Designing a Binder for a Peptidase M48-like Protein: Worked Problems

The target is a peptidase M48-like protein from Neolewinella.

Target sequence: MKTFLRLLSVLAAAYLSFFRLSDRHPPPNVPARGISAYAAVSDLASTSSGCALDPNFEPVFHTARGQVQWVFHDLALAAGNDPDSYSIELMQDRRGYRAINAMTCTASRVIWLSVTAWDRLSDNEPALALLLAHELAHADHRNPALLKNDPMTDAERHLLGQLTLRQLEEIAADHRAADLMVLAGYSIAEINQASRFILADGGALAFSGATQTHPAGRDRANLMTFYLGRKMLTQFSR

Starting design, a 75-residue minibinder: MSEEIKELEELAEEAKKALLESGAASGFEVVKELVEKMKTLPDSDEEVKKKLKQIIYELFIMMLQLVTEEQEAKK

Structure prediction before any mutation:
């Protein structure tokens, strides 16, 4: 009896502390802010910014913009940013290709999200949040010292040792994004599941091998799991 | 390697076996005991503390993987 009651208590505490579902409310159907101001900003960004949109993509108006911006709001607050200092804009591939994609232009203060990313991620808010937080992490420029992590598994050390500095910058942005999501109220289990959904099994990034700037998607997902394990260790050691 | 480290390695293998056979809930009790042991170790035994920290870390990775795999299988 004593052992059985102890197991039930431990299971409940672990579930509530580390693996509980997000307590976030569903996003409201909020109209996009500043439609006329958006049109003026888009013209200026396309003509005067150093952040040219990928030529294969074109801006589109999309009703989901307000819902995406609502998810971004809590991440921006977690980062210490004014959530209205960045606009969320949607784009679509001119050729009709379906790819999950996002990019950040710090100069014009715009985060671009592909319509395919919304279509694939709208029912998986933690995955959408991770993608947005990753783009925000690039604007934040806070790169952790990945090679000095402690503790570290041999598998983690091997993966990190194979990466270029540019690829390590992507990993640092992934881990900063996880930090922002924890602060915004997402559970560690939700973040790990989101990372695997985007990178390992379902995202456009998962279909490409490593590039000069990006590690292979499976390696990014594995490195996220190692990072999240360290966050669990830190939380339990307090 | 000291006898304390050998004992920790044996306990780690039993915790891993419990996780694989019975899932995250069964292994969590062992992990919690290891965390409490780490908090009570004297500061003079840094090598044992470091080894224990590594073991707990690896167990958390396994727990996170098992929980995520279980949730993916339900979908």
């Amino acid at each position: 009896m004593k052992t059985f009651l102890r197991l039930l208590s431990v299971l409940a505490a672990a579930y509530l502390s580390f693996f509980r579902l997000s307590d976030r409310h569903p996003p409201p159907n909020v109209p996009a802010r500043g439609i006329s101001a958006y049109a003026a900003v888009s013209d200026l960004a396309s003509t005067s910014s150093g952040c040219a949109l990928d030529p294969n993509f074109e801006p589109v108006f999309h009703t989901a913009r307000g819902q995406v911006q609502w998810v971004f709001h809590d991440l921006a607050l977690a980062a210490g940013n004014d959530p209205d200092s960045y606009s969320i804009e949607l784009m679509q591939d001119r050729r009709g290709y379906r790819a999950i994609n996002a990019m950040t232009c710090t100069a014009s203060r715009v985060i671009w999200l592909s319509v395919t990313a919304w279509d694939r991620l709208s029912d998986n808010e933690p995955a959408l949040a991770l993608l947005l937080a990753h783009e925000l992490a690039h604007a934040d420029h806070r790169n952790p010292a990945l090679l000095k992590n402690d503790p570290m598994t041999d598998a983690e050390r091997h993966l990190l040792g194979q990466l270029t500095l540019r690829q390590l910058e992507e990993i640092a942005a992934d881990h900063r994004a996880a930090d922002l999501m924890v602060l915004a109220g997402y559970s560690i289990a939700e973040i790990n599941q989101a990372s695997r959904f985007i990178l390992a099994d379902g995202g456009a990034l998962a279909f490409s091998g490593a590039t000069q700037t990006h590690p292979a998607g499976r390696d990014r997902a594995n490195l996220m799991t190692f990072y999240l394990g360290r966050k669990m260790l830190t939380q339990f050691s307090r | 390697m000291s006898e304390e480290i050998k004992e920790l390695e044996e306990l780690a293998e039993e915790a891993k076996k419990a996780l694989l056979e019975s899932g995250a809930a069964s292994g969590f009790e062992v992990v919690k005991e290891l965390v409490e042991k780490m908090k009570t170790l004297p500061d003079s035994d840094e090598e044992v503390k470091k080894k224990l920290k590594q073991i707990i870390y690896e167990l958390f990775i396994m727990m996170l993987q098992l929980v995520t795999e279980e949730q993916e299988a339900k979908k």

Both the structures and the better-or-worse verdicts below come from computation; nobody has measured binding here.

1. Problem: The starting design is the first parent sequence. Its Phe28, on helix 2, touches the target's Val10, Ala14 and Phe236. On helix 3, Phe60 meets target Met232, Leu233 and Phe236, and Ile61 meets target Phe226. Lys75, at the tail, touches nothing steadily. Should I expect Phe28→Tyr + Phe60→Met + Ile61→Met + Lys75→Asn to leave binding to the target intact, or change it?
Solution: Change it, for the worse, by prediction. Met60 keeps its predecessor's contacts, but the pose shifts and binder Lys53 loses its salt bridge with target Asp150. That lost charge pairing may contribute; no single substitution can be blamed. The parent sequence stays.

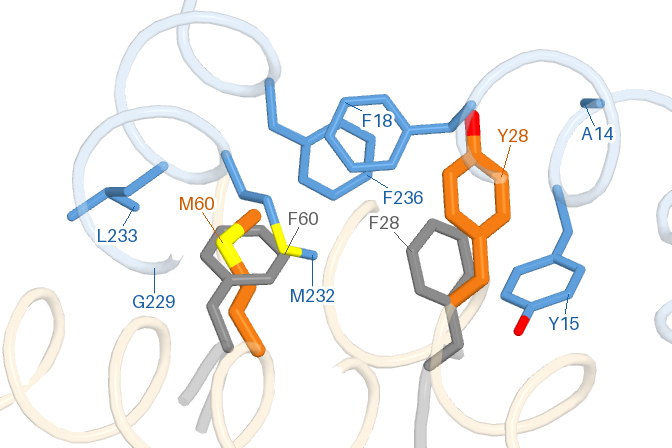
Close-up of Phe28→Tyr and Phe60→Met, old side chains gray, new ones orange, and target residues including Phe236, Met232 and Leu233 blue. These views use one predicted model apiece and draw its polar contacts as dashes; the text counts only contacts that most of the models share.

2. Problem: Binder Leu64, on helix 3, nestles among the target's Ile188, Asn192, Thr225, Leu228 and Met232. Glu72, near the end of that helix, forms a salt bridge with target Arg196. Phe60 sits as before, and Ala25 only grazes target Leu11. What is the expected affinity change for the Ala25→Val + Phe60→Trp + Leu64→Arg + Glu72→Lys variant?
Solution: A large predicted decrease. The model offers no trustworthy pose, so no new contacts can be read. A likely factor is charge: Arg64 would enter a largely greasy pocket, and Lys72 would face target Arg196 with like charge. The parent sequence is kept.

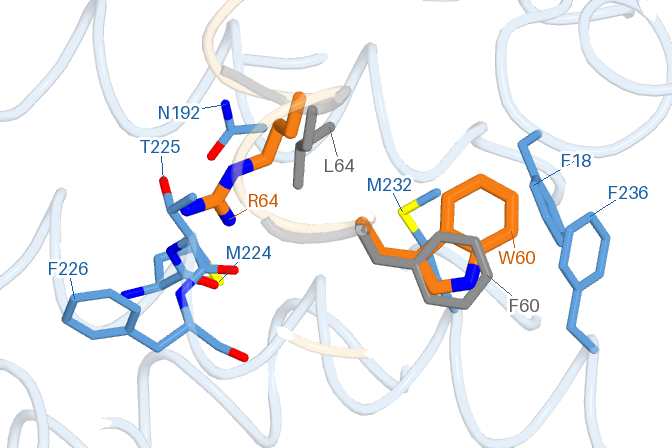
Close-up of Leu64→Arg and Phe60→Trp, the variant laid onto the earlier design's pose, with target Asn192, Thr225 and Met232.

3. Problem: On the binder's helix 2, Glu29 rests against target Leu7, while Glu33 has no steady partner. Does the Glu29→Met + Glu33→Leu variant bind the target less well than the parent sequence?
Solution: No, about equally well, by prediction. Met29 moves to target Leu11 and Leu33 takes up Leu7. Swapping one small greasy contact for two probably adds little at this edge. The parent sequence is unchanged.

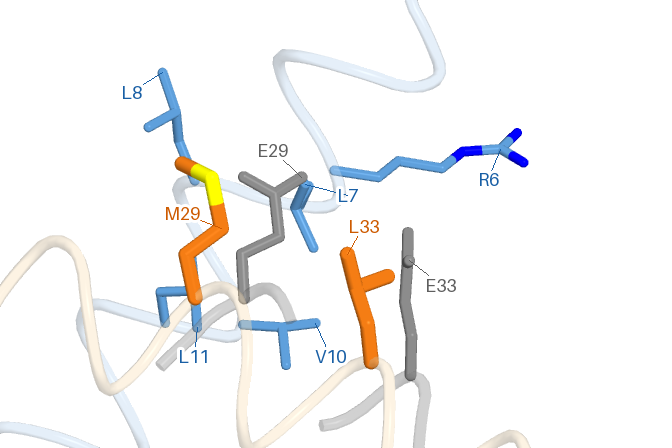
Close-up of Glu29→Met and Glu33→Leu, with target Leu7, Val10 and Leu11.

4. Problem: Binder Tyr57, mid-helix 3, touches target Pro151, Met152, Thr153, Phe226, Gly229 and Arg230, with hydrogen bonds to Glu156, Arg230 and the backbone of Phe226. Nearby, Ile56 meets target Leu233, Phe60 keeps its three contacts, and Thr68 hydrogen-bonds to target Asn192 and touches Gln193 and Arg196. Is Ile56→Trp + Tyr57→Val + Phe60→Tyr + Thr68→Ser deleterious to binding of the target?
Solution: Yes, strongly so, according to the prediction. No reliable pose emerges. Valine's side chain cannot form hydrogen bonds, so Tyr57's network would be lost, a plausible but unisolated cause. The parent sequence carries on.

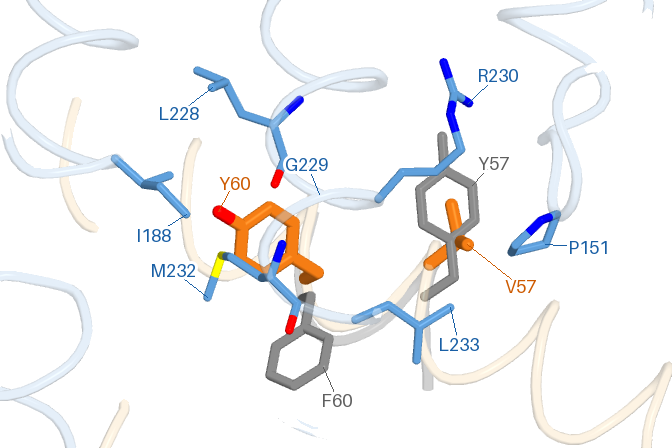
Close-up of Tyr57→Val and Phe60→Tyr, the variant laid onto the earlier design's pose, with target Gly229, Arg230 and Leu233.

5. Problem: Ala25 returns, with its slight brush against target Leu11, alongside Glu33, which has no steady contact. Following Ala25→Val + Glu33→Arg, how does the binder compare with the parent sequence in its binding to the target?
Solution: It is predicted to bind comparably. Val25 just reaches target Tyr15, and Arg33 finds no partner. Neither side chain appears to carry much of the interface, which also makes Ala25→Val an unlikely culprit in trial 2. The parent sequence remains.

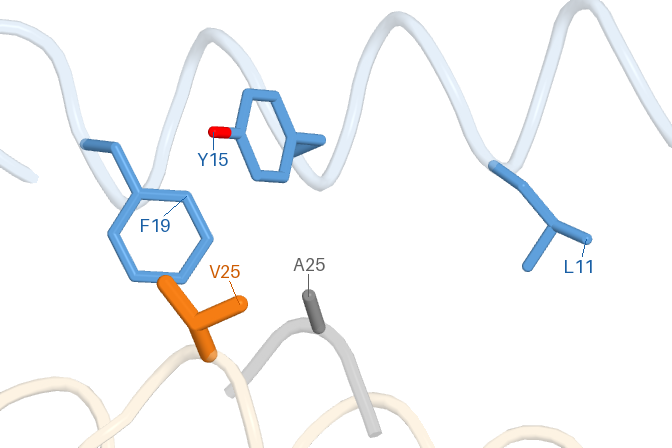
Close-up of Ala25→Val, with target Leu11, Tyr15 and Phe19.

6. Problem: The two helix 2 glutamates come up once more: Glu29 against target Leu7, Glu33 without a partner. Assess whether the Glu29→Gln + Glu33→Gln variant is likely to gain or lose affinity for the target.
Solution: Likely neither; predicted affinity holds. Gln29 shifts to target Leu11 and Gln33 stays unpartnered. Removing both negative charges costs nothing visible, perhaps because neither had a charged partner on the target. The parent sequence stands.

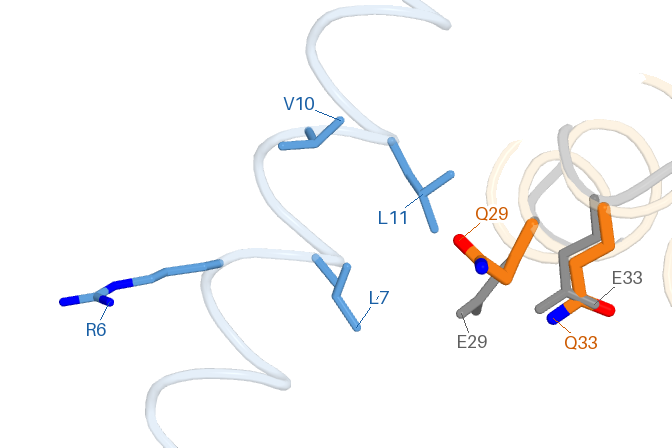
Close-up of Glu29→Gln and Glu33→Gln, with target Leu7, Val10 and Leu11.

7. Problem: Val31, on helix 2, and Lys51, early in helix 3, both lack steady contact with the target. Should I expect Val31→Ile + Lys51→Glu to leave binding to the target intact, or change it?
Solution: Change it, much for the better, by prediction. Ile31 still touches nothing, while Glu51 reaches target Phe4. The pose shifts: binder Lys32 now meets target Phe236 and Lys39 hydrogen-bonds to that residue's backbone, though Lys53 loses its salt bridge with Asp150. These contacts only partly explain so large a gain. This variant becomes the parent sequence.

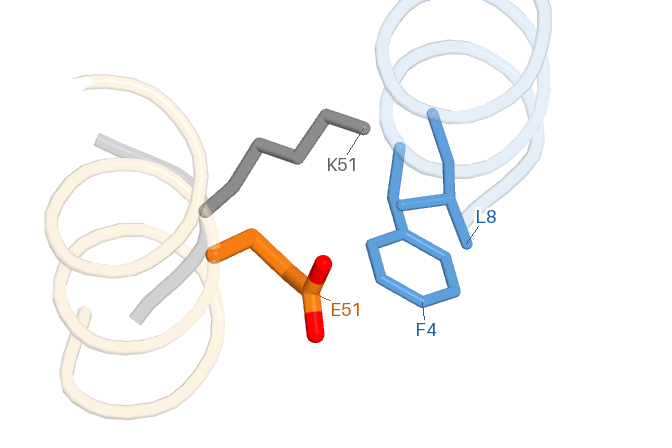
Close-up of Lys51→Glu, the old binder laid onto the new pose, with target Phe4 and Leu8.

8. Problem: In the new parent sequence, Phe28 touches only target Phe236, and Tyr57 keeps its broad contacts and three hydrogen bonds. What is the expected affinity change for the Phe28→Gln + Tyr57→His variant?
Solution: A predicted increase. Gln28 still meets target Phe236. His57 keeps Met152, Gly229, Arg230 and the hydrogen bond to the backbone of Phe226, but gives up the bonds to Glu156 and Arg230. Fewer contacts accompany a better result, so the contacts do not explain it. Both substitutions are carried forward.

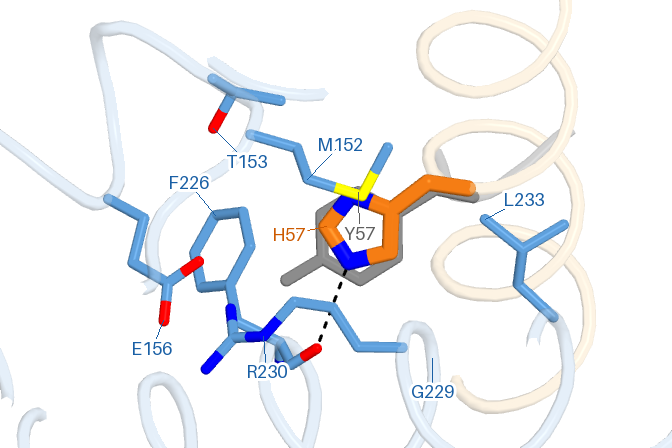
Close-up of Tyr57→His, with target Met152, Glu156, Phe226 and Arg230.

9. Problem: Ala12, on helix 1, grazes target Leu7. Phe60 and Leu64 hold their greasy sites, and Leu64's backbone now also hydrogen-bonds to target Asn192. Glu72 lies near target Asp201, which has the same charge. Does the Ala12→Gly + Phe60→Ser + Leu64→Arg + Glu72→Arg variant bind the target less well than the parent sequence?
Solution: Yes, far less well, by prediction, and no dependable pose results. Small, polar Ser60 and charged Arg64 probably suit their greasy surroundings poorly. The possible charge relief at position 72 does not rescue the set. The parent sequence is retained.

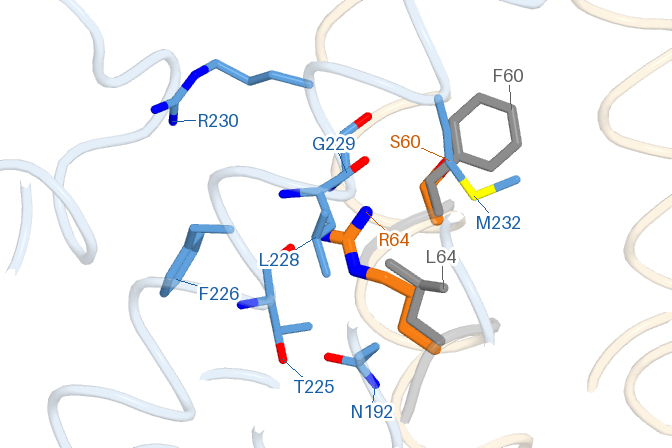
Close-up of Leu64→Arg and Phe60→Ser, the variant laid onto the earlier design's pose, with target Asn192, Leu228 and Met232.

10. Problem: Binder Lys16, on helix 1, lies against target Val10; Glu36, on helix 2, skims Phe236; Lys53, on helix 3, meets Leu233; Glu47 touches nothing steadily. Is Lys16→Trp + Glu36→Leu + Glu47→Ile + Lys53→Val deleterious to binding of the target?
Solution: Yes, severely, in the prediction. The pose cannot be trusted, so the contacts give no explanation. Four charged side chains become greasy at once, and the damage cannot be assigned to any one of them. The parent sequence is untouched.

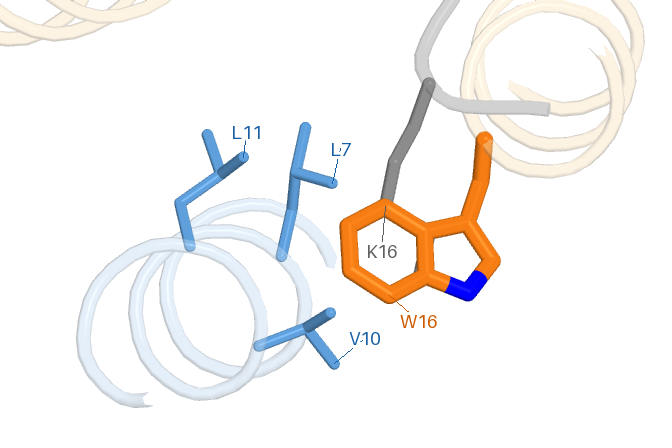
Close-up of Lys16→Trp, the variant laid onto the earlier design's pose, with target Leu7, Val10 and Leu11.

11. Problem: Ile5, on helix 1, grazes target Met1. On helix 3, Gln54 touches target Met152, Ile56 touches Leu233, and Leu64 fills its five-residue site. Following Ile5→Val + Gln54→Tyr + Ile56→Met + Leu64→Ile, how does the binder compare with the parent sequence in its binding to the target?
Solution: It is predicted to bind much worse. Tyr54 and Met56 keep their contacts, but Ile64 loses Thr225 and the backbone hydrogen bond to Asn192. The pose shifts, and binder Gln28 and Lys32 leave target Phe236. Isoleucine's different shape may fit less well at position 64, though the four changes are not separated. The parent sequence holds.

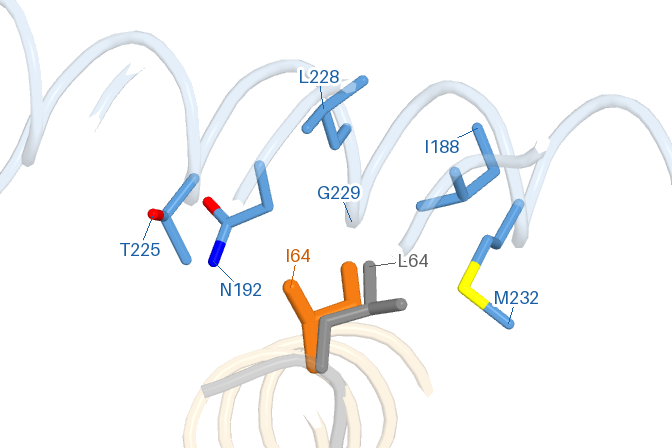
Close-up of Leu64→Ile, the old binder laid onto the new pose, with target Ile188, Asn192, Thr225 and Met232.

12. Problem: Lys39, on helix 2, touches target Ser237 and hydrogen-bonds to the backbone of Arg238. On helix 3, Ile56 meets Leu233, His57 spans Met152, Gly229 and Arg230, and Phe60 keeps its trio. Assess whether the Lys39→Glu + Ile56→Val + His57→Gln + Phe60→Leu variant is likely to gain or lose affinity for the target.
Solution: Likely to lose a great deal, by prediction. Leu60 and Val56 keep their contacts. Gln57 keeps the hydrogen bond to Phe226 but otherwise touches only Thr153, and Glu39 loses its own hydrogen bond. Reversing the charge at 39 may hurt, but the blame is shared. The parent sequence continues.

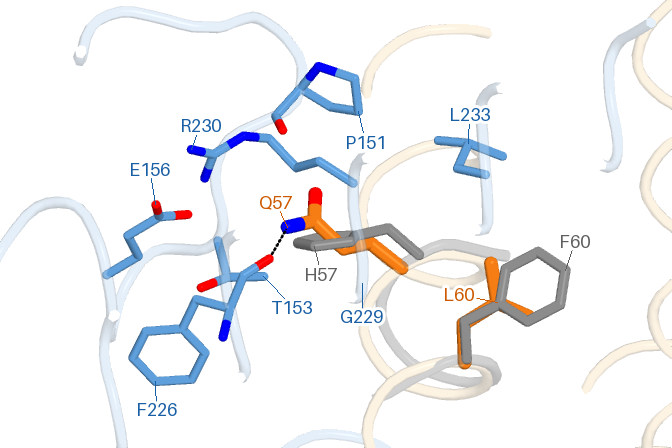
Close-up of His57→Gln and Phe60→Leu, with target Thr153, Phe226, Gly229 and Arg230.

13. Problem: Along helix 3, Glu58 touches target Leu11 and Thr153, Met62 has no steady contact, Leu64 occupies its usual site, and Glu72 sits near Asp201. Should I expect Glu58→Pro + Met62→Phe + Leu64→Ile + Glu72→Leu to leave binding to the target intact, or change it?
Solution: Change it, much for the worse, by prediction. Pro58 keeps only Thr153, and Ile64 again loses Thr225 and the backbone hydrogen bond. Proline tends to disrupt a helix, a plausible leading cause here, though not an isolated one. The parent sequence is kept.

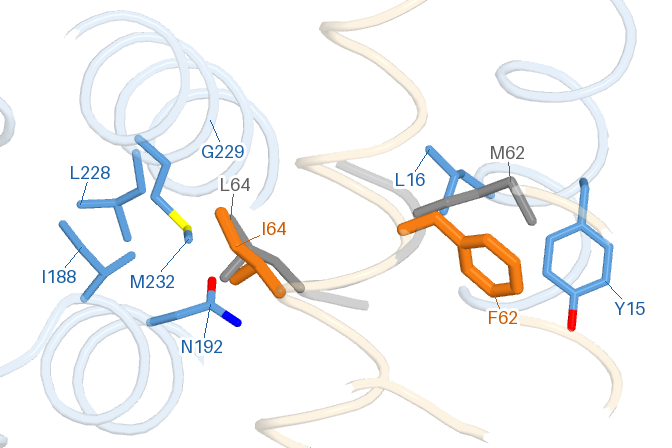
Close-up of Leu64→Ile and Met62→Phe, with target Ile188, Asn192, Leu228 and Met232.

14. Problem: Leu52, on helix 3, has no steady target contact; Ile56, Glu58 and Leu64 sit as just described. What is the expected affinity change for the Leu52→Met + Ile56→Val + Glu58→Leu + Leu64→Glu variant?
Solution: A large predicted decrease, with no believable pose. Glu64 would place a negative charge in a mostly greasy site, a likely contributor, as with arginine there. The parent sequence does not change.

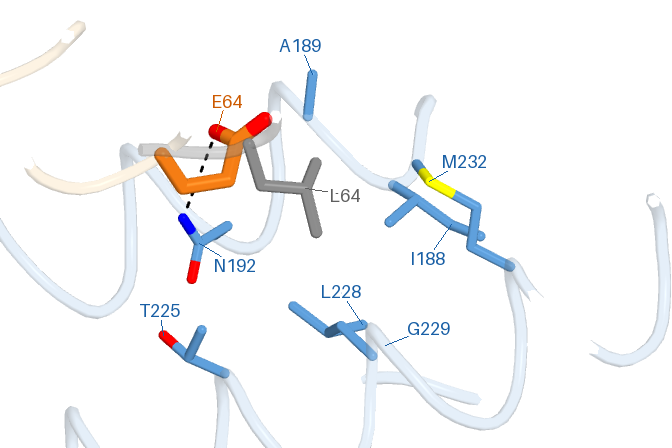
Close-up of Leu64→Glu, with target Ile188, Asn192, Leu228 and Met232.

15. Problem: Glu9, on helix 1, grazes target Met1. On helix 3, Phe60 touches Met232, Leu233 and Phe236, Ile61 touches Phe226, and Gln65 skims Arg196. Does the Glu9→Leu + Phe60→Ile + Ile61→Val + Gln65→Asn variant bind the target less well than the parent sequence?
Solution: No, it is predicted to bind better. Ile60 keeps all three contacts and adds Gly229; Val61 adds Thr225. The pose shifts, bringing binder Ile31 onto target Phe236. A compact greasy residue at 60 seems to suit this site, though the gain belongs to the set. All four substitutions enter the parent sequence.

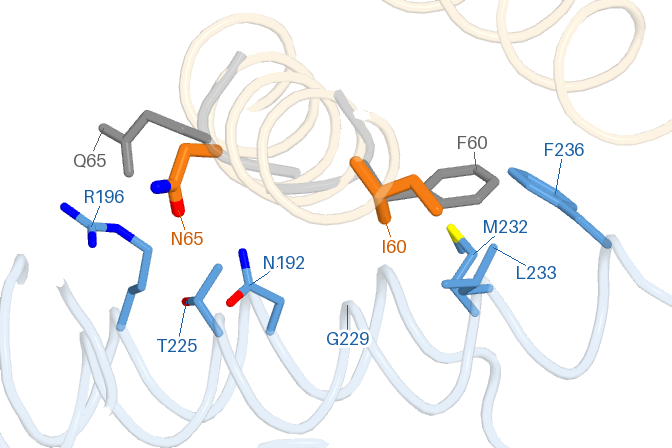
Close-up of Phe60→Ile and Gln65→Asn, with target Arg196, Gly229, Met232 and Phe236.

16. Problem: In the updated parent sequence, Gln28 touches target Phe236, His57 touches Met152, Phe226, Gly229 and Arg230, Met63 touches Met232, and Glu72 lies against Asp201 despite their like charge. Is Gln28→Ile + His57→Gln + Met63→Ile + Glu72→Val deleterious to binding of the target?
Solution: Yes, heavily, by prediction. Gln57 keeps the hydrogen bond to Phe226's backbone but loses contact with Phe226's side chain and Gly229. Ile63 and Val72 touch nothing steadily. Glutamine lacks histidine's aromatic ring, which may matter here. The parent sequence stays in place.

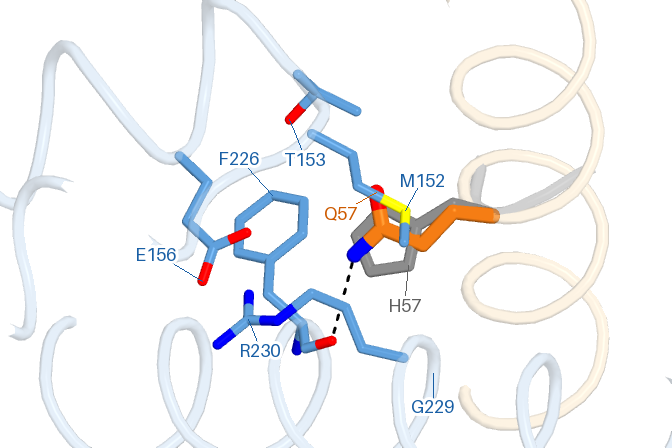
Close-up of His57→Gln, with target Met152, Phe226, Gly229 and Arg230.

17. Problem: Lys53 touches target Met152 and Leu233, Ile60 its four neighbors, Leu64 its greasy site, and Glu72 Asp201. Following Lys53→Tyr + Ile60→His + Leu64→Met + Glu72→Asn, how does the binder compare with the parent sequence in its binding to the target?
Solution: It is predicted to bind far worse, with no usable pose. Polar His60 probably fits poorly among the target's Met232, Leu233 and Phe236, but the other three changes remain suspects. The parent sequence survives.

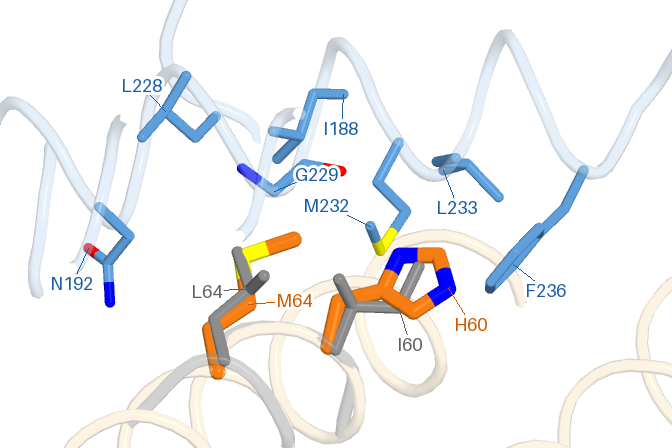
Close-up of Leu64→Met and Ile60→His, the variant laid onto the earlier design's pose, with target Asn192, Met232, Leu233 and Phe236.

18. Problem: Glu58 touches target Thr153. Leu64 touches Ile188, Thr225, Leu228 and Met232, with its backbone hydrogen-bonded to Asn192. Assess whether the Glu58→Asp + Leu64→Phe variant is likely to gain or lose affinity for the target.
Solution: Likely to lose affinity, by prediction. Phe64 keeps the greasy contacts, but the backbone hydrogen bond goes, as do Thr68's bond to Asn192 and Met63's contact with Met232. The bulkier ring may disturb its neighbors; shorter Asp58 also barely reaches Thr153. The parent sequence remains that of trial 15.

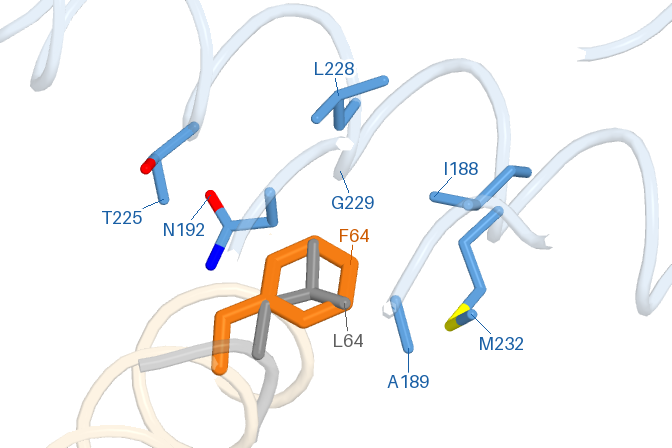
Close-up of Leu64→Phe, with target Ile188, Asn192, Leu228 and Met232.

The best design overall is therefore the trial 15 variant, predicted to be far better than the start: MSEEIKELLELAEEAKKALLESGAASGQEVIKELVEKMKTLPDSDEEVKKELKQIIHELIVMMLNLVTEEQEAKK

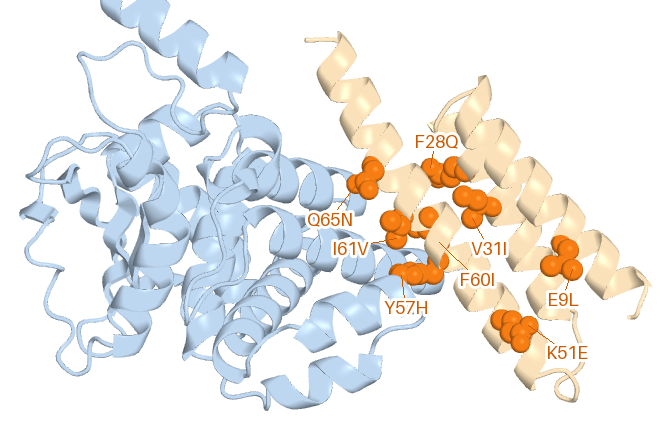
The whole final complex, target pale blue and binder pale orange, with side chains that differ from the start as orange spheres.

What does this target want from a binder? The predictions favor a helix 3 that lays greasy side chains along the target's Ile188, Thr225, Leu228, Met232, Leu233 and Phe236. Position 64 is best left as leucine: every replacement tried coincides with a loss, charged ones included, though always alongside other changes. Position 60 favors compact, greasy isoleucine, while serine and histidine appear only in failing sets; leucine does too, so greasiness alone is no guarantee. Position 57 favors histidine, with a hydrogen bond to Phe226's backbone; valine and glutamine fare badly in company. Keeping Ile56, Lys53 and Glu58 is prudent, since every set that alters them does worse, and proline within this helix looks risky. On helix 2, Lys39 is worth keeping for its backbone hydrogen bond, and glutamine at 28 is compatible with the best design. Positions 25, 29 and 33 tolerate change without clear benefit. Glu72 sits uneasily beside Asp201, yet no replacement tried has helped, so its role remains open.